# Minibinder design review: GrpE from Veillonellaceae

Target, protein GrpE: MSDKERISEEELKREVKQETKQDSKNHVGEINPEDLIKKLAETAEVIETMNAKLESASNQYARLQADFDNYRRRTKEEQARLSKTVTASIIKKFLPVLDNLDRALAHMSKDENAGPYLEGFQLMEKVFNKVMQEFGLVEIDAQGKPFDPYYHEALMEIQSDDVEEDTVAAVLQKGYMIGEEVLRPSKVQVAHK

Starting binder: MDKLLEKLDKLEVELKEAFKYMMEKAENNNGNNEDDKSFFKDIFELFIEEIEFGKEKLKKLMQ

In silico complex, binder last:
Amino acid sequence: MSDKERISEEELKREVKQETKQDSKNHVGEINPEDLIKKLAETAEVIETMNAKLESASNQYARLQADFDNYRRRTKEEQARLSKTVTASIIKKFLPVLDNLDRALAHMSKDENAGPYLEGFQLMEKVFNKVMQEFGLVEIDAQGKPFDPYYHEALMEIQSDDVEEDTVAAVLQKGYMIGEEVLRPSKVQVAHK
Amino acid sequence: MDKLLEKLDKLEVELKEAFKYMMEKAENNNGNNEDDKSFFKDIFELFIEEIEFGKEKLKKLMQ
């Protein structure tokens, strides 16, 4: 406290003393200036302690809010990851159906009497592939590529001078990806000289 | 998951429409083979069965 504030407090104490003298000697108590100053100092200490507790509580609240925001973000990311896993699981079950569709189209190419069904199955293939692409399903481009065990499964080897060593000579069963993940590798014939 | 279920519902409707179109076109030719009709119907039913299975699995997980 500055000297100005101390002087002002002394002036206030004098006025209190004058009023106490006029009321004279009842049991108003031991109101002396040093007891009042002591109480003010104690009150200031209590206020400082309460301010420290408020700051601590404010910091704890901010920490809790940050923790909650991190929990919300993590939960949202986990839900997105789960959705992708379920989508891949469902799409993977359609792969045998796509294989049967490929077989049906190959059958109709050899059969002149299947002509009326060919257009219908081509339409069904188009519709199905459109929806699968919306889920992110992509056929692995294996024909004529170097053999890669991440994308391809070799079922047989063929001796051929027409292609480079260790390349995919034929695709026996189509492989598929969803995003960057292989759902099923392509089953292929691998060329050897 | 709600978007995946919606897309499966739409896929099922579109496949049923495509199958109906195919059967109408085959019947109009009068020369269609009953063995071929049964074969293509069986393939279509596999599509629908797998879609329905996927939808039921999703609904169960959403409960």
């Amino acid at each position: 406290m500055s000297d100005k504030e101390r002087i002002s407090e002394e002036e206030l104490k004098r006025e209190v003393k004058q009023e106490t003298k006029q009321d004279s000697k009842n049991h108003v108590g031991e109101i002396n200036p040093e007891d009042l100053i002591k109480k003010l100092a104690e009150t200031a200490e209590v206020i400082e302690t309460m301010n420290a507790k408020l700051e601590s509580a404010s910091n704890q609240y901010a920490r809790l809010q940050a923790d909650f925001d991190n929990y919300r973000r993590r939960t949202k990311e986990e839900q997105a990851r789960l959705s992708k896993t379920v989508t891949a699981s469902i799409i993977k079950k359609f792969l045998p159906v796509l294989d049967n569709l490929d077989r049906a189209l190959a059958h109709m190419s050899k059969d002149e009497n299947a002509g009326p069904y060919l257009e219908g199955f081509q339409l069904m293939e188009k519709v199905f592939n459109k929806v699968m692409q919306e889920f992110g399903l992509v056929e692995i481009d294996a024909q004529g590529k170097p053999f890669d065990p991440y994308y391809h499964e070799a079922l047989m080897e063929i001796q051929s001078d027409d292609v480079e060593e260790d390349t995919v000579a034929a695709v026996l069963q189509k492989g598929y990806m969803i995003g960057e993940e292989v759902l099923r590798p392509s089953k292929v014939q691998v060329a050897h000289k | 998951m709600d978007k995946l279920l919606e897309k499966l519902d739409k896929l099922e409707v579109e496949l049923k429409e495509a199958f109906k179109y195919m059967m109408e076109k085959a019947e109009n030719n009068n020369g269609n083979n009953e063995d071929d009709k049964s074969f293509f119907k069986d393939i279509f039913e596999l599509f629908i069965e797998e879609i329905e299975f996927g939808k039921e699995k999703l609904k169960k997980l959403m409960q």

All structures and outcomes here are computed, by modelling each complex and comparing the predicted interfaces, and none is measured.

## Round 1: Leu4Ala, Lys7Asn, Phe19Ile

With Leu4Ala, Lys7Asn and Phe19Ile in its first helix, the binder is predicted to hold the target less firmly, and the starting design remains the baseline. Originally, Leu4 rests against target Thr87 and Phe135, Lys7 also meets Phe135, and Phe19 has no consistent partner. The variant cannot be placed reliably on the target. Shortening Leu4 may remove useful hydrophobic surface, but no single swap can be blamed.

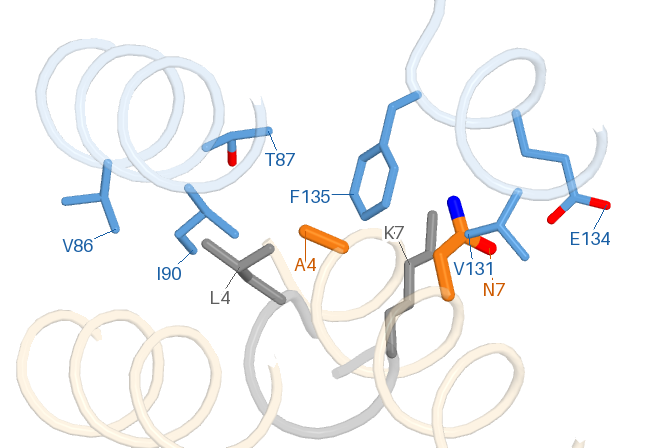
Lys7Asn and Leu4Ala near target Thr87, Val131 and Phe135, with old side chains gray, new ones orange and target residues blue. Only one of the repeated predictions is pictured each time, with dashes for its possible hydrogen bonds; a bond that most other predictions lack is treated as absent in the text.

## Round 2: Asn29Glu, Asn32Tyr, Phe53Glu

On a quick pass, Asn29Glu, Asn32Tyr and Phe53Glu together seem neutral for predicted binding, so the baseline stands. In the binder's loop, Tyr32 trades a hydrogen bond to target Tyr117 for bonds to the backbone of Asn113, Ala114 and Gly115, with added packing. Meanwhile, Glu29 only grazes target Pro116, Glu53 gives up a faint contact with Lys93, and binder Leu15 and Phe39 lose contacts. Gains and losses may cancel.

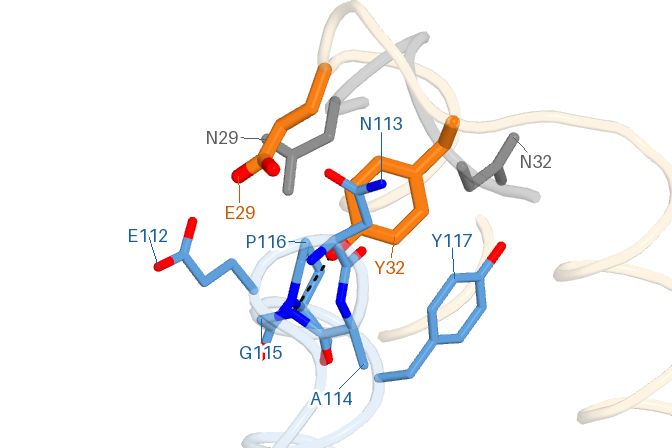
Asn32Tyr and Asn29Glu beside target residues Glu112 through Tyr117.

## Round 3: Leu15Lys

For Leu15Lys, the computed verdict is strongly destabilizing for binding, and the swap is dropped. Leu15, midway along the first helix, lies against target Val127, whereas the lysine variant has no trustworthy docked arrangement. The likely cost is bringing a charge onto a hydrophobic surface with nothing to compensate for its lost water.

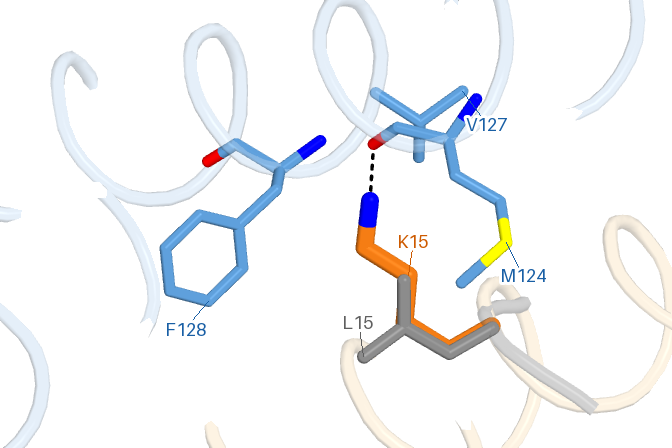
Leu15Lys with target Met124, Val127 and Phe128.

## Round 4: Asp36Lys

If Asp36Lys is tested, it is predicted to come out ahead, and it becomes the new baseline. Asp36, early in the second helix, touches target Tyr117 but sits near another negative charge, target Asp111. Lysine forms a salt bridge with Asp111, keeps Tyr117, and lays its long chain against Met108, Asn113 and Ala114. Turning repulsion into attraction probably explains much of the gain.

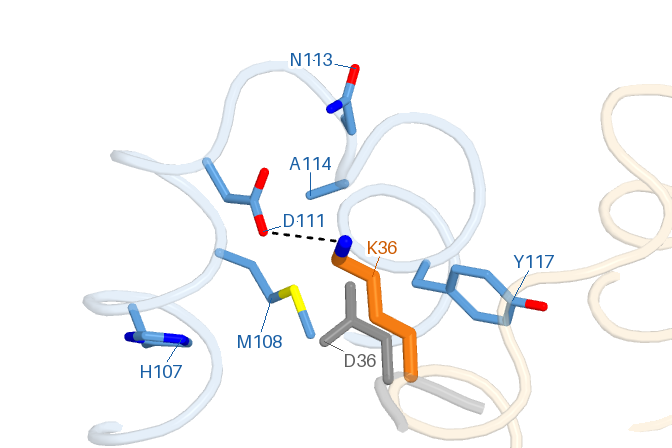
Asp36Lys with target Met108, Asp111, Asn113, Ala114 and Tyr117.

## Round 5: Lys36Met

Grafting Lys36Met onto the baseline loosens its predicted grip, so Lys36 stays. Methionine still reaches target Met108, Ala114 and Tyr117, but loses Asn113 and the Asp111 salt bridge. Nearby, binder Gly31 gains a backbone hydrogen bond to Tyr117, and binder Ala26 leaves Pro116. Since methionine is similarly long and flexible, the comparison suggests that the positive charge itself matters.

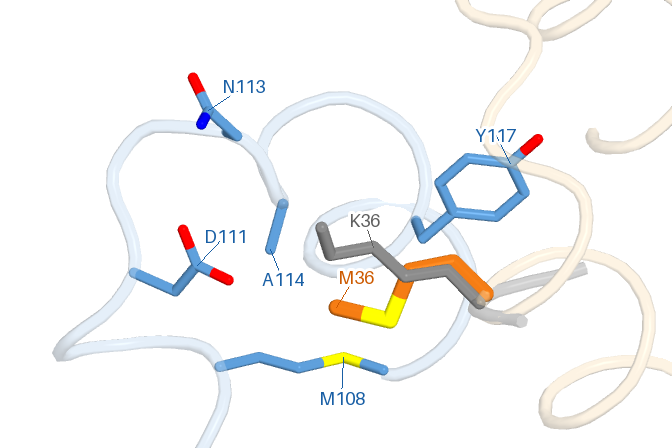
Lys36Met with target Met108, Asp111, Ala114 and Tyr117.

## Round 6: Leu4Met

With Leu4Met, the modelled binder holds the target about as firmly, and the baseline is unchanged. Methionine keeps leucine's contacts with target Thr87 and Phe135 and adds Ile90, while binder Met1 slips off target Leu82. This end of the first helix appears to accept either hydrophobic side chain.

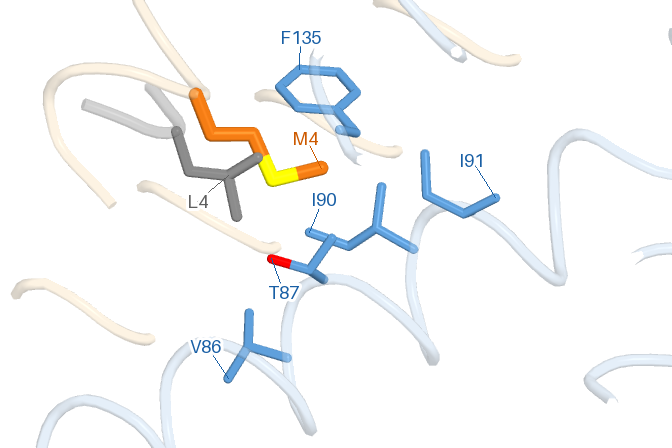
Leu4Met with target Thr87, Ile90 and Phe135.

## Round 7: Ala26Leu

A first look at Ala26Leu suggests that it badly hurts predicted binding, and it is set aside. Ala26, late in the first helix, sits against target Pro116 and Tyr117. With leucine there, the complex cannot be modelled with confidence. Its shape may fit poorly in these surroundings, but there are no dependable contacts to show why.

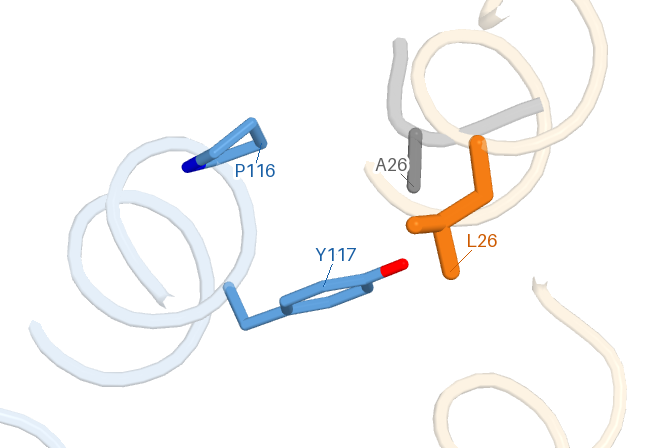
Ala26Leu beside target Pro116 and Tyr117.

## Round 8: Leu11Asn

Leu11Asn is computed to be strongly destabilizing for binding, so leucine stays. From the first helix, Leu11 nestles among target Val127, Phe128 and Val131, while the asparagine variant yields no convincing placement. Asparagine is close in size, but its amide needs hydrogen-bond partners that these side chains cannot supply, which probably accounts for the loss.

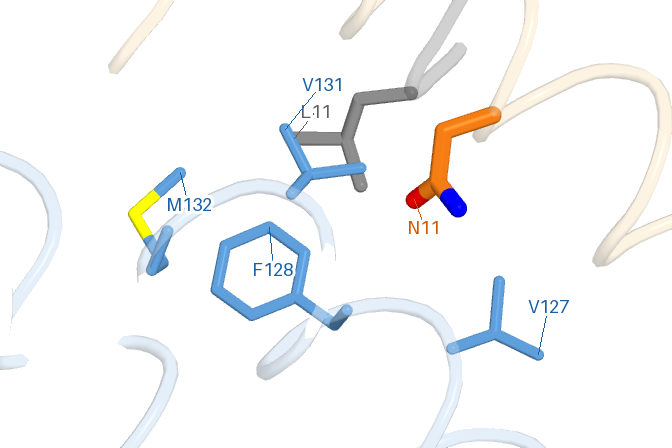
Leu11Asn with target Val127, Phe128, Val131 and Met132.

## Round 9: Leu15Phe

Put to the test, Leu15Phe is expected to fall behind the baseline and is not kept. The ring meets target Met124 and Phe128 in place of leucine's partner, Val127. The penalty is milder than with lysine, suggesting that position 15 needs hydrophobic character first, and then a shape that fits against Val127.

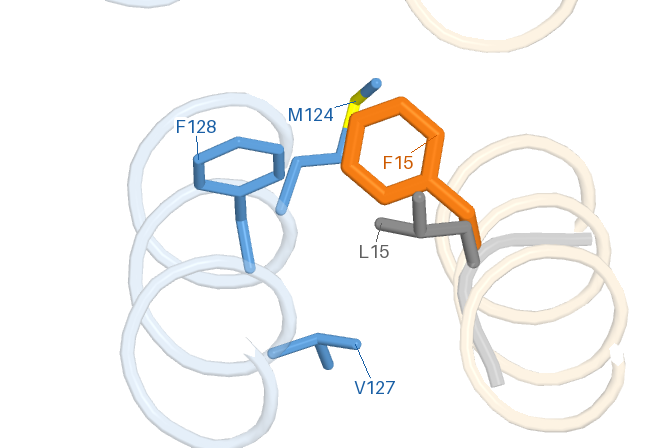
Leu15Phe with target Met124, Val127 and Phe128.

## Round 10: Lys57Arg

Adding Lys57Arg improves the binder's predicted grip, and the swap joins the baseline. Lys57, late in the second helix, hydrogen-bonds to target Ser89. In this model, arginine merely brushes Ile90 and Lys93, and binder Leu8 loses its contact with target Phe135. These contacts do not explain the improvement.

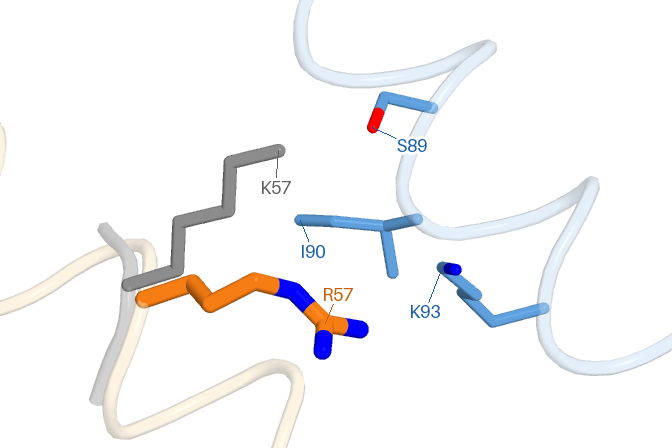
Lys57Arg with target Ser89, Ile90 and Lys93.

## Round 11: Lys7Asn

With Lys7Asn alone, the binder is predicted to hold the target more firmly, making this the baseline. Lys7 lies against target Glu134 and Phe135 and forms a salt bridge with Glu134. Asparagine hydrogen-bonds to Glu134 and the backbone of Val131, and rests on Val131 and Phe135. Binder Lys3, Leu4 and Phe47 pick up target Phe135, Ile90 and Phe94, respectively, although Ala26 loses Pro116.

The shorter side chain may let the helix settle closer. This swap was also part of round 1, showing how a group of swaps can hide a useful member.

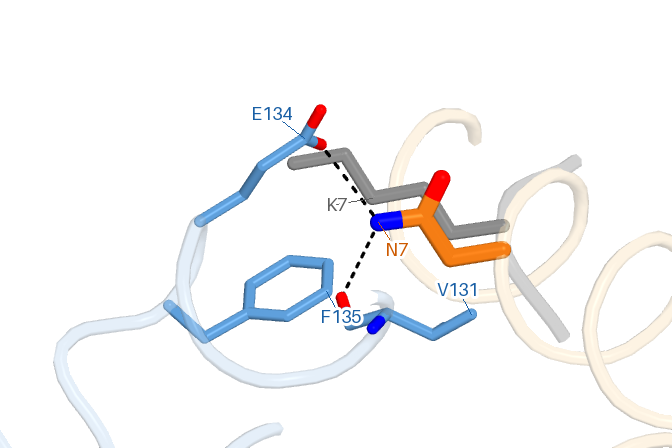
Lys7Asn with target Val131, Glu134 and Phe135.

## Round 12: Asn7Lys, Ala26Ile, Arg57Phe

Taken together, Asn7Lys, Ala26Ile and Arg57Phe seem to hurt predicted binding severely, and the baseline stands. In the baseline, Asn7 bonds to target Val131 and Glu134, Ala26 touches Tyr117, and Arg57 now hydrogen-bonds to Ser89. No reliable complex emerges for the variant. Reversing the gain at position 7 plausibly contributes, and phenylalanine cannot replace arginine's hydrogen bond, but the three effects cannot be separated.

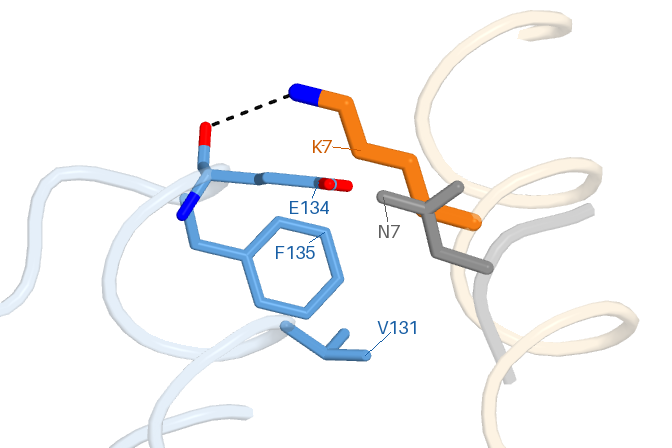
Asn7Lys with target Val131, Glu134 and Phe135.

## Round 13: Ala26Ile, Gly31Tyr, Glu50Val

For Ala26Ile, Gly31Tyr and Glu50Val, the computed verdict is stabilizing for binding, and all three enter the baseline. Ile26 adds target Pro116 to its Tyr117 contact. In the loop, where Gly31 had no regular partner, Tyr31 leans on Pro116 and makes a backbone hydrogen bond to Tyr117. On the second helix, Val50 keeps glutamate's neighbors, target Lys93 and Phe94, perhaps suiting the aromatic ring better.

Binder Leu11, Asn33 and Phe53 also gain contacts, while Lys36 loses target Ala114. The credit belongs to the group. Still, Ile26 is accommodated here, so size alone is unlikely to explain the result with Leu26.

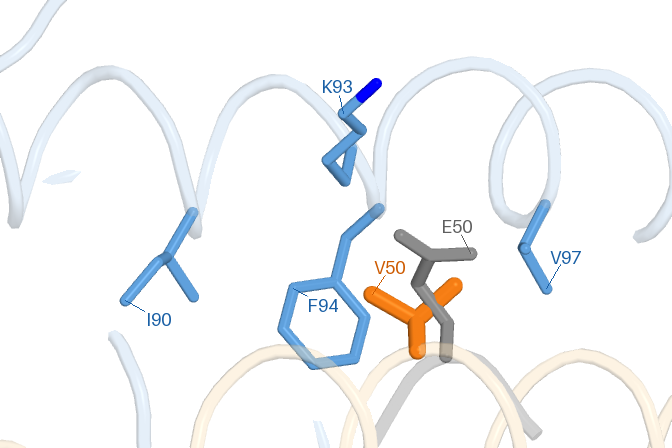
Glu50Val with target Ile90, Lys93, Phe94 and Val97.

## Round 14: Leu4Phe

If Leu4Phe is tested, it is predicted to come out about level with the baseline, so Leu4 remains. Phenylalanine retains target Thr87, Ile90 and Phe135 and extends to Ile91 and Met132, while binder Met1 loses target Val86. As with methionine, extra reach brings no clear benefit, perhaps because leucine already covers the useful surface.

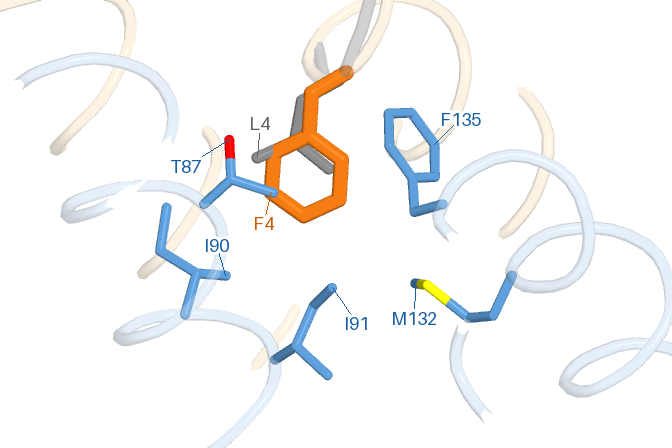
Leu4Phe with target Thr87, Ile90, Ile91, Met132 and Phe135.

## Round 15: Asn7Arg

Grafting Asn7Arg onto the baseline weakens its modelled grip, and Asn7 stays. Arginine forms a salt bridge with target Glu134 and keeps Phe135, but gives up Val131. Binder Met1 and Leu4 also lose target Ser83 and Ile90, respectively. Both long, positive side chains trail asparagine here, suggesting that close fit matters more than charge pairing.

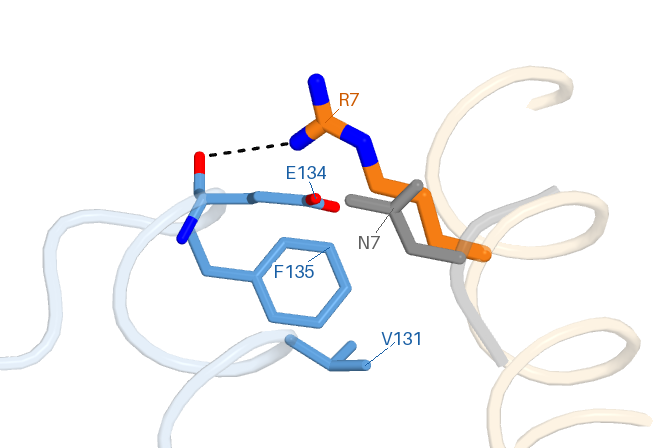
Asn7Arg with target Val131, Glu134 and Phe135.

## Round 16: Lys37Phe

With Lys37Phe, the binder is expected to hold the target about as firmly, and the baseline is kept. Either side chain lies against target Tyr117 from the second helix. Binder Lys25 and Lys36 gain target Pro116 and Ala114, respectively, while binder Met22 loses Glu119. Lysine's hydrocarbon stem may already supply what the ring offers.

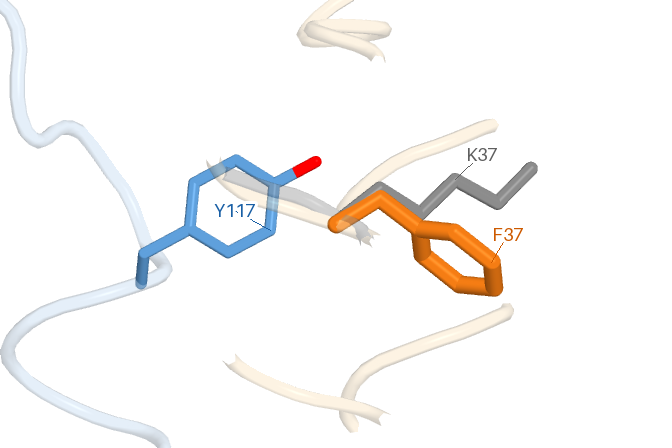
Lys37Phe beside target Tyr117.

## The resulting design

The best design is the one from round 13, carrying Lys7Asn, Ala26Ile, Gly31Tyr, Asp36Lys, Glu50Val and Lys57Arg. It is predicted to bind far better than the starting design, with a confidently modelled interface.

Final binder: MDKLLENLDKLEVELKEAFKYMMEKIENNNYNNEDKKSFFKDIFELFIEVIEFGKERLKKLMQ

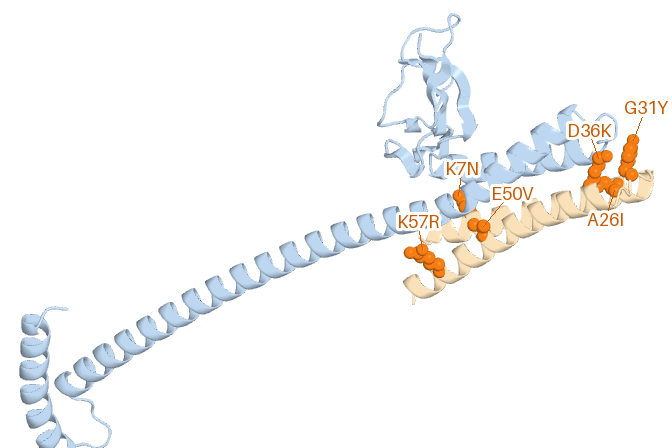
The final complex, with the target pale blue, the binder pale orange and side chains that differ from the start as orange spheres.

## What the predictions favor against this target

The predictions favor a hydrophobic core spanning both binder helices. Keep Leu11 and Leu15 against the target patch around Val127. Binder Phe40, Ile43 and Phe47 cover much of the surface formed by target Phe94, Leu101, Phe121 and Met124, though they were never varied. At binder position 4, leucine, methionine and phenylalanine serve about equally.

Around that core, the favored polar choices are specific. Binder position 36 prefers a positive side chain facing target Asp111, while position 7 prefers a compact asparagine beside Val131 and Glu134. Arginine outperforms lysine at position 57 and bonds to target Ser89 in the final model, although the reason for its advantage is uncertain. Binder Ile26 and Tyr31, against target Pro116 and Tyr117, are supported only as a set with Val50.

The models argue against asparagine at binder position 11, lysine or phenylalanine at 15, aspartate or methionine at 36, and long positive side chains at 7. Leucine at 26 also warrants caution. Adding aromatic bulk at 4 or 37 brings no clear predicted gain.